# Design review: a minibinder against a flatworm Par3/HAL N-terminal domain-containing protein

The binder covers a mixed surface on its target, a Par3/HAL N-terminal domain-containing protein from Platyhelminthes: a helix bearing basic and aromatic side chains, a neighbouring loop and strand, and a hydrophobic stretch near the end of the chain. All structures and binding effects here are computational predictions, with no experimental measurements behind them.

Target sequence, possibly a single domain of the protein: MKLTVCFGDTKVVVPCGSGDISVRNLAFNSLKRVRNTLPKLGPHDRVVVHSVTIARDGGILDWDDLVRDVLDDRELVLSILVDIIFVVTFQC

Starting binder, 86 residues: SILDLLDNATTVDAQKKALDKFLSEFEKYKKAGDKNAAMDYIRAIKVVGGQLKMFPADDPQVIELRKRVENFMKTKAKAYIKLINN

In silico complex, binder last:
Amino acid sequence: MKLTVCFGDTKVVVPCGSGDISVRNLAFNSLKRVRNTLPKLGPHDRVVVHSVTIARDGGILDWDDLVRDVLDDRELVLSILVDIIFVVTFQC
Amino acid sequence: SILDLLDNATTVDAQKKALDKFLSEFEKYKKAGDKNAAMDYIRAIKVVGGQLKMFPADDPQVIELRKRVENFMKTKAKAYIKLINN
Repeated sequence: MKLTVCFGDTKVVVPCGSGDISVRNLAFNSLKRVRNTLPKLGPHDRVVVHSVTIARDGGILDWDDLVRDVLDDRELVLSILVDIIFVVTFQC
Repeated sequence: SILDLLDNATTVDAQKKALDKFLSEFEKYKKAGDKNAAMDYIRAIKVVGGQLKMFPADDPQVIELRKRVENFMKTKAKAYIKLINN
């Protein structure tokens, strides 16, 4: 089975085999794939996946659920990112 | 690299190994006076704290690792950021 994972306007297709991977592993695999396709943003590109949701109904997926149990083949999912940045203020 | 360790930390044990490495590297670069590298590892440790939210909140190892990150941020990271801004 294959899924399309959206990070905002960026979509990546993630092959999942039989779907015997967790939603957590889907999130890690999809983030790694998008880093390979996005322009490098330097050391500021430190994000974490906050949640994964089903695009058609907004259902939030549990990290430990298997992809085959909670998602259909070729389904569209949203990966919600949180940007983890220390704002360091320097007087100029 | 920091990103390689973070992107591949798919288990709680891998998160622990990344955290231990980042704490060790922070102390190394702090001692060497490399402010940019020391700050990179502070940010990496914060990212571990965020990634730990993807793991079972009732796992004793997850609870301990989240506490280690929080304590580091409140103490050593805060003190270091104050030091380098003077």

On binder helix 1, D7 forms a salt bridge with target R35, and N8 hydrogen-bonds to target K32. Binder T10, Q51, M54 and F55 gather around target F28, while binder I42, K46, V47 and M73 cover the patch formed by target I84 and F86. Each candidate is made from and compared with the baseline, the best design so far.

## L6K/I42K

L6K/I42K is predicted to be strongly deleterious. In the baseline, binder L6 on helix 1 grazes target F28, and binder I42 on helix 3 rests against target F86. The candidate has no reliable bound pose. Charged lysines may suit these hydrophobic positions poorly, but either could be responsible.

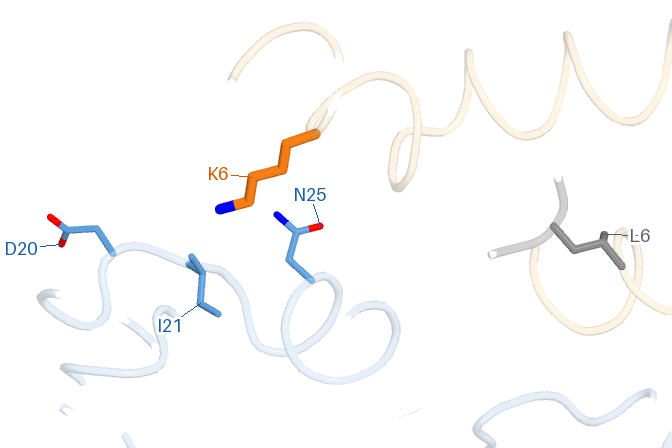
L6K overlaid on the earlier pose, with the old side chain in gray, the new one in orange and target D20, I21 and N25 in blue. In every panel, a dashed line is a polar contact in that particular model; a bond that most other predictions lack is treated as absent in the text.

## R43A/N85H

The predicted effect of R43A/N85H is neutral, so the baseline stands. On binder helix 3, R43 only brushes target R46 and F86, and alanine keeps just the first of these. On helix 4, the new histidine meets target Q91. The arginine seems to contribute little, unless the two replacements offset each other.

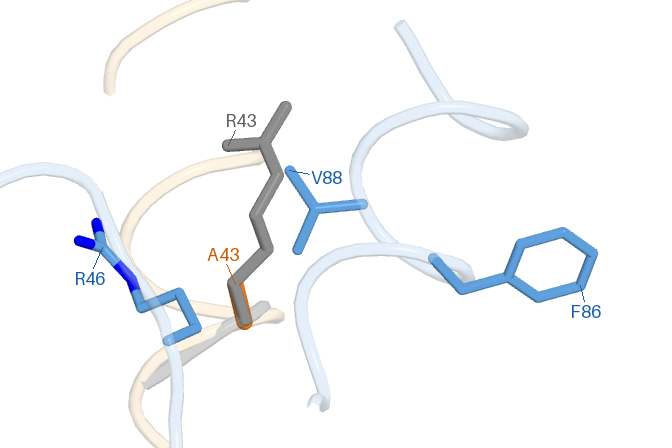
R43A beside target R46, F86 and V88.

## L3N/R43E

L3N/R43E is predicted to be beneficial and becomes the baseline. Binder L3 on helix 1 scarcely reaches target R35 and D45, whereas asparagine lies against R35 and hydrogen-bonds to target R46 and the backbone of target P43. Binder E43 also settles against target R46. A small amide and an acid plausibly suit this basic region better than leucine and arginine, although their contributions cannot be separated.

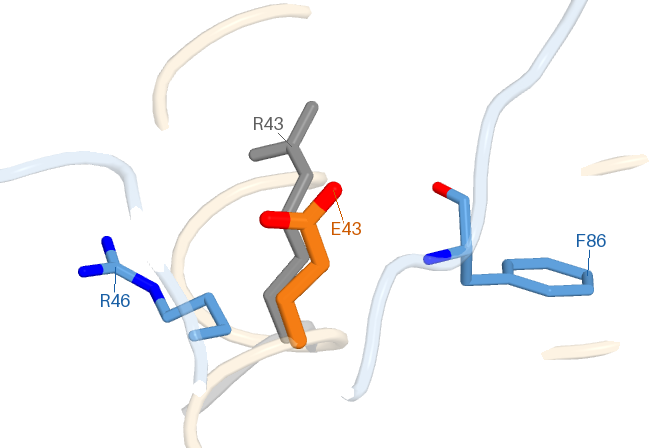
R43E with target R46 and F86.

## K46W/P56N

For K46W/P56N, the prediction is strongly deleterious. Binder K46 on helix 3 contacts target I84, and tryptophan adds target V48 and V87. The loop replacement P56N loses faint contacts with target R24 and D64. The pose shifts: binder D40 and E43 gain contacts, but binder D7, V47 and Q51 part from target K32, I84 and V48, respectively. The bulky ring may fit only by displacing the rest of the interface.

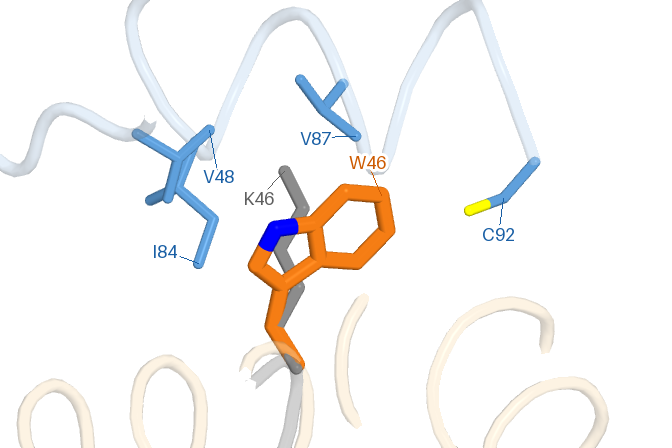
K46W near target V48, I84 and V87, with the old binder overlaid on the new pose.

## N3W/N85F

N3W/N85F is predicted to have a large deleterious effect. Tryptophan at binder position 3 spreads over target R35, P43 and R46 but gives up the asparagine's hydrogen bonds. Binder position 85 has no lasting target contact before or after. This suggests that added packing is a poor substitute for those polar bonds.

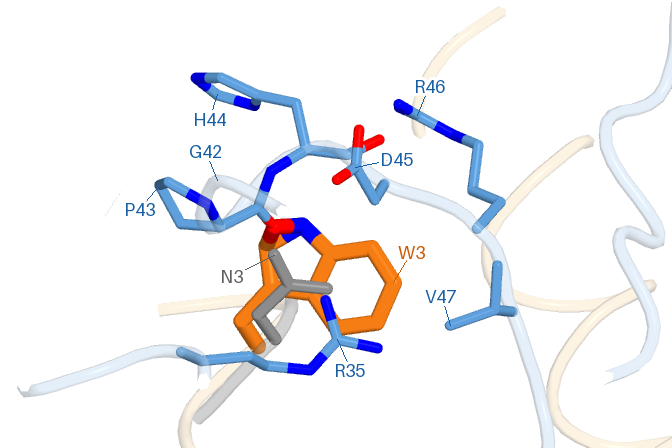
N3W among target R35, P43, R46 and their neighbours.

## M54Y/I81F

Together, M54Y/I81F are predicted to be strongly deleterious. At the end of binder helix 3, tyrosine keeps the methionine's contacts with target R24, F28 and W63 and adds others, including a hydrogen bond to the target V49 backbone. Meanwhile binder Q51 loses target V48, and position 81 on helix 4 loses its light touch on target V88. Crowding is possible, but the contacts do not clearly explain so large a penalty.

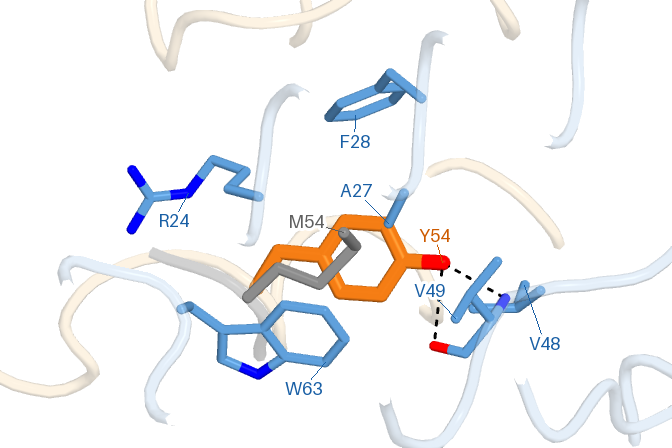
M54Y with target R24, F28, V48, V49 and W63.

## I2D/F55Q

A strongly deleterious outcome is predicted for I2D/F55Q. Binder I2 on helix 1 initially skims target R46, and binder F55, in a loop, lies against target R24 and F28. No dependable pose emerges afterwards. Loss of the aromatic packing is a plausible cause, though I2D may contribute.

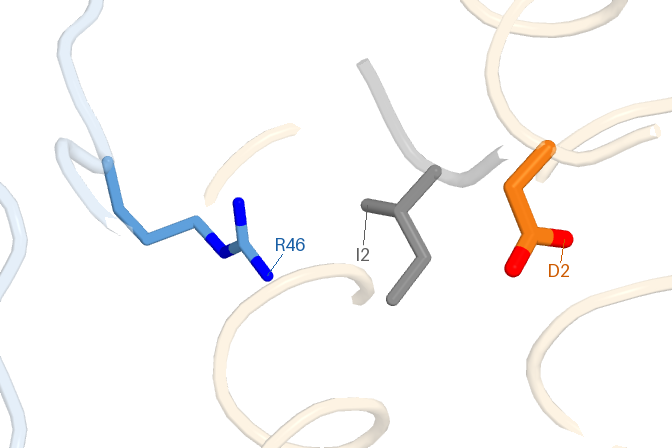
I2D overlaid on the earlier pose beside target R46.

## D7K/A9K

D7K/A9K is predicted to be strongly deleterious. It reverses the charge of binder D7, the salt-bridge partner of target R35, and adds a lysine at binder loop position 9, which lightly touches target F28 in the baseline. The candidate cannot be placed with confidence, perhaps because target K32 and R35 repel it.

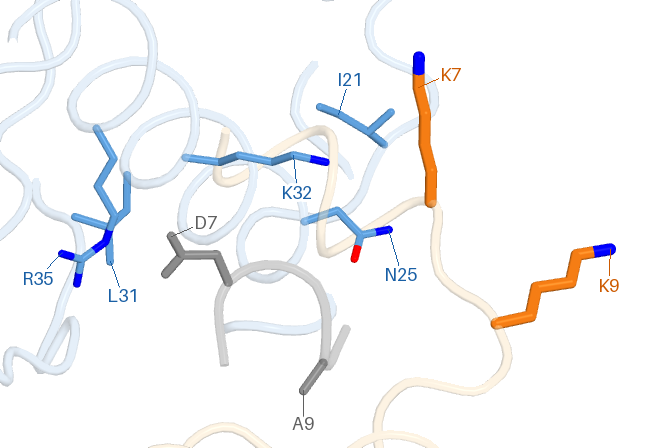
D7K/A9K overlaid on the earlier pose near target N25, L31, K32 and R35.

## N8H/M54L

The prediction for N8H/M54L is also strongly deleterious. In the baseline, binder N8 hydrogen-bonds to target K32, and binder M54 nestles against target F28 and W63. The candidate's pose is uncertain. Histidine may miss the amide's bonding geometry, or branched leucine may fit less well than flexible methionine.

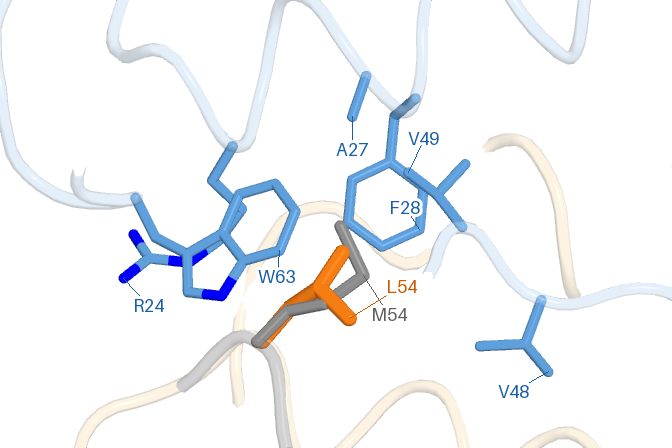
M54L with target R24, F28, V48 and W63.

## S24K/K46A

S24K/K46A is predicted to be beneficial, and both replacements are carried forward. Binder position 24, on helix 2, makes no stable target contact in either form. Binder A46 contacts target I84, just as the lysine does, so the contacts leave the gain unexplained. Alanine may help by removing a charge beside a hydrophobic patch or by favoring the helix, but S24K could also matter.

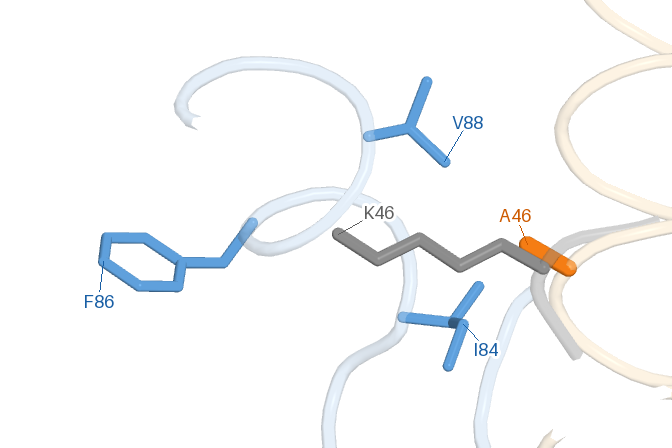
K46A beside target I84, F86 and V88.

## D40A/K78H

D40A/K78H comes out as deleterious in the prediction. Binder D40 on helix 3 forms a salt bridge with target R46, which alanine hardly reaches. On helix 4, H78 gains only a glancing contact with target C92. The lost charge pair is the likelier explanation.

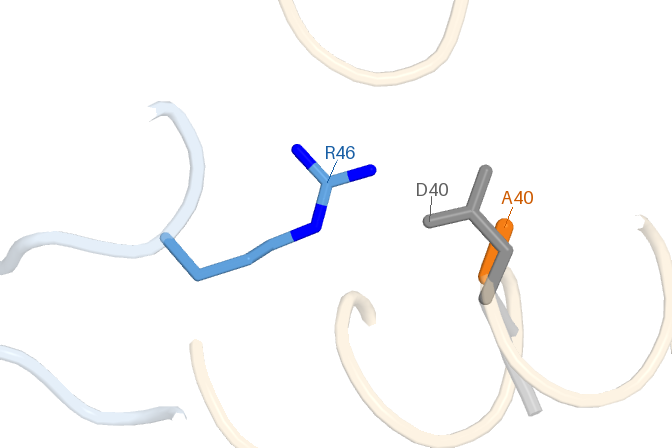
D40A next to target R46.

## N3K/K53E

N3K/K53E is predicted to be strongly deleterious. Lysine at binder position 3 still lies against target R35 but loses the hydrogen bonds that asparagine makes to target D45 and R46 in this baseline. Binder position 53 on helix 3 stays in marginal contact with target W63. The lost bonds and a positive charge near arginines may account for the result.

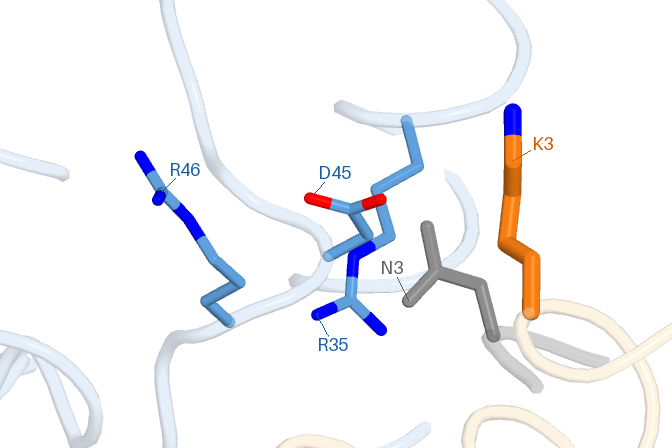
N3K with target R35, D45 and R46.

## A9F/Q51R

With A9F/Q51R, the predicted effect is strongly deleterious. Binder A9 sits at the edge of target F28, and binder Q51 on helix 3 rests on target F28 and V48. Enlarging both leaves no trustworthy pose. Space around F28 may be limited, and arginine also brings positive charge toward a basic helix.

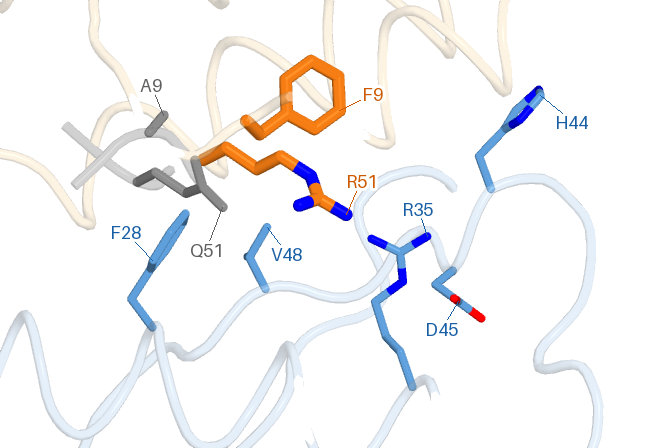
A9F/Q51R with target F28, R35, H44, D45 and V48.

## D7N/M39L

Although chemically modest, D7N/M39L is predicted to be strongly deleterious. Binder N7 stays against target K32, but the salt bridge to target R35 becomes a hydrogen bond. Binder position 39 on helix 3 has no persistent target contact either way. Asparagine closely matches aspartate in shape, so the charge appears important, though M39L could affect the binder's own packing.

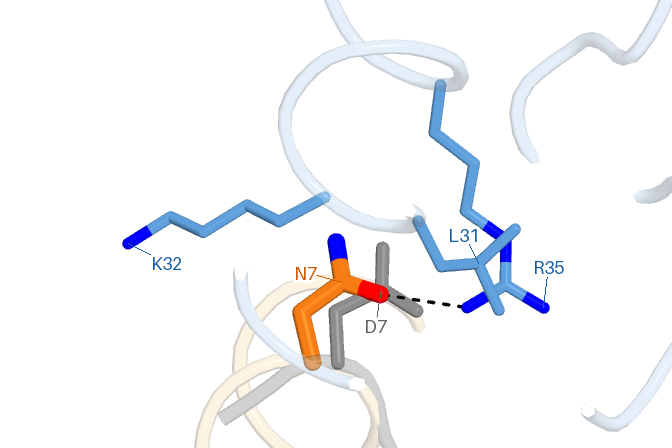
D7N beside target L31, K32 and R35.

## E43Y/G50E

E43Y/G50E is predicted to be beneficial and gives the new baseline. Binder E43 contacts target R46 and I85, and tyrosine keeps both while extending to target I84 and V88. Further along helix 3, G50 hardly meets target V48, whereas glutamate lies against target V48 and V87. Binder M54 also gains packing with target R24, and binder M73 with target V88. Fuller coverage of the hydrophobic surface probably explains the pair's advantage.

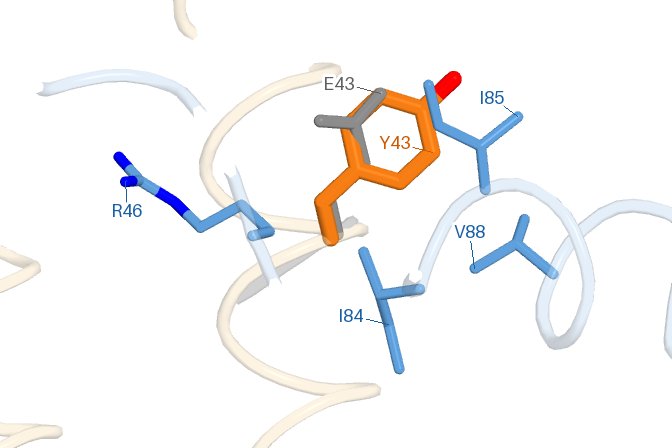
E43Y with target R46, I84, I85 and V88.

## N3Y/D7Y

A deleterious effect is predicted for N3Y/D7Y. Binder Y3 hydrogen-bonds to the backbone of target P43 and H44 but lacks the asparagine's bond to target R46. Binder Y7 adds target L31 while trading the salt bridge with target R35 for a hydrogen bond, and binder E50 gains target I84. The extra packing apparently does not repay the polar losses.

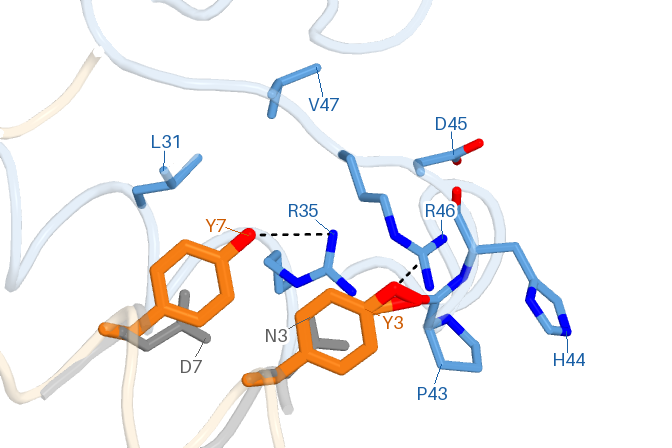
N3Y/D7Y among target L31, R35, P43, H44 and R46.

## M54L/P56F

M54L/P56F is predicted to be strongly deleterious. Binder L54 keeps its backbone hydrogen bond to target R24 and its contact with target W63, but no longer packs against R24 or F28. Binder F56 loses the proline's slight contacts with target R24 and D64. Both candidates containing M54L fare poorly, which suggests that methionine's reach matters, although neither isolates it.

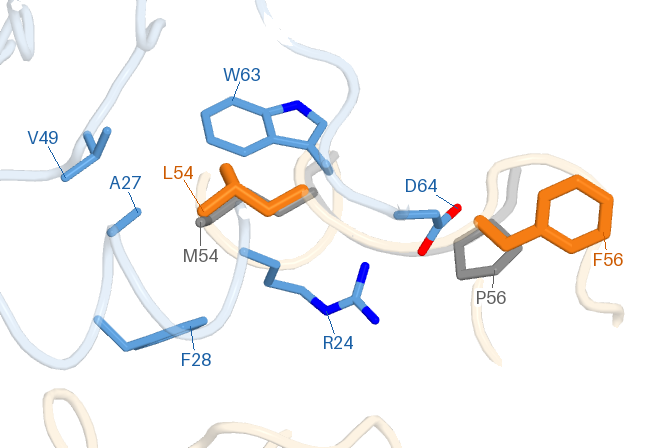
M54L/P56F with target R24, F28, W63 and D64.

## D7W/Q51F

The prediction for D7W/Q51F is strongly deleterious. Binder W7 lies on target L31 and R35, losing both the salt bridge and the contact with target K32. Binder F51 retains target F28 and adds target L31 and V48. Binder D4 now pairs with target R35, but this substitute bridge and the added hydrophobic contact seem insufficient.

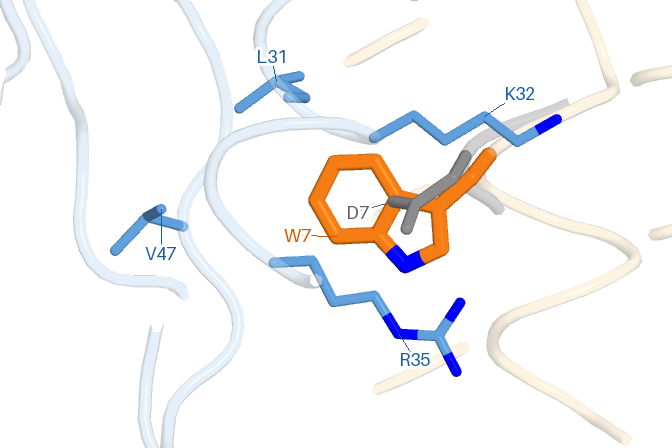
D7W near target L31, K32, R35 and V47.

## Final design: L3N/S24K/R43Y/K46A/G50E

The best design is the baseline established by E43Y/G50E. Its accumulated replacements are predicted to be strongly beneficial relative to the start, and its interface is modelled with confidence.

Final sequence: SINDLLDNATTVDAQKKALDKFLKEFEKYKKAGDKNAAMDYIYAIAVVGEQLKMFPADDPQVIELRKRVENFMKTKAKAYIKLINN

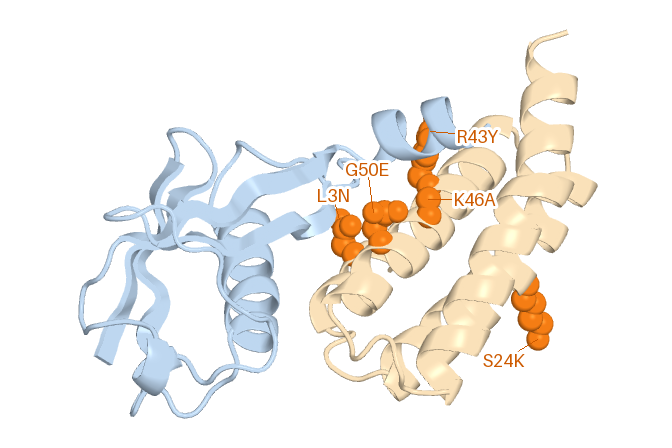
The final complex, with the target in pale blue, the binder in pale orange and side chains that differ from the start as orange spheres.

## What this target wants from a binder

Since all replacements come in pairs, preferences at single positions are inferences. Against the target's basic residues, the predictions favor short acids and amides: binder D7 and D40 for salt bridges to target R35 and R46, binder N3 for hydrogen bonds to the loop carrying R46, and binder N8 for target K32.

Around target F28, they favor keeping the binder's flexible M54, aromatic F55 and uncharged Q51. Toward target V48 and the helix from I84 to V88, they favor a binder helix 3 with an aromatic residue at 43, a small one at 46, valine at 47 and a side chain long enough to reach the target at 50.

The predictions disfavor lysine at binder positions 3 and 7 or at the hydrophobic pair 6 and 42, loss of the acids at 7 and 40, leucine at 54, and large rings at 3, 7, 46, 51 and 54. Added bulk is favored here only when the existing salt bridges and hydrogen bonds survive, and even then it can be costly.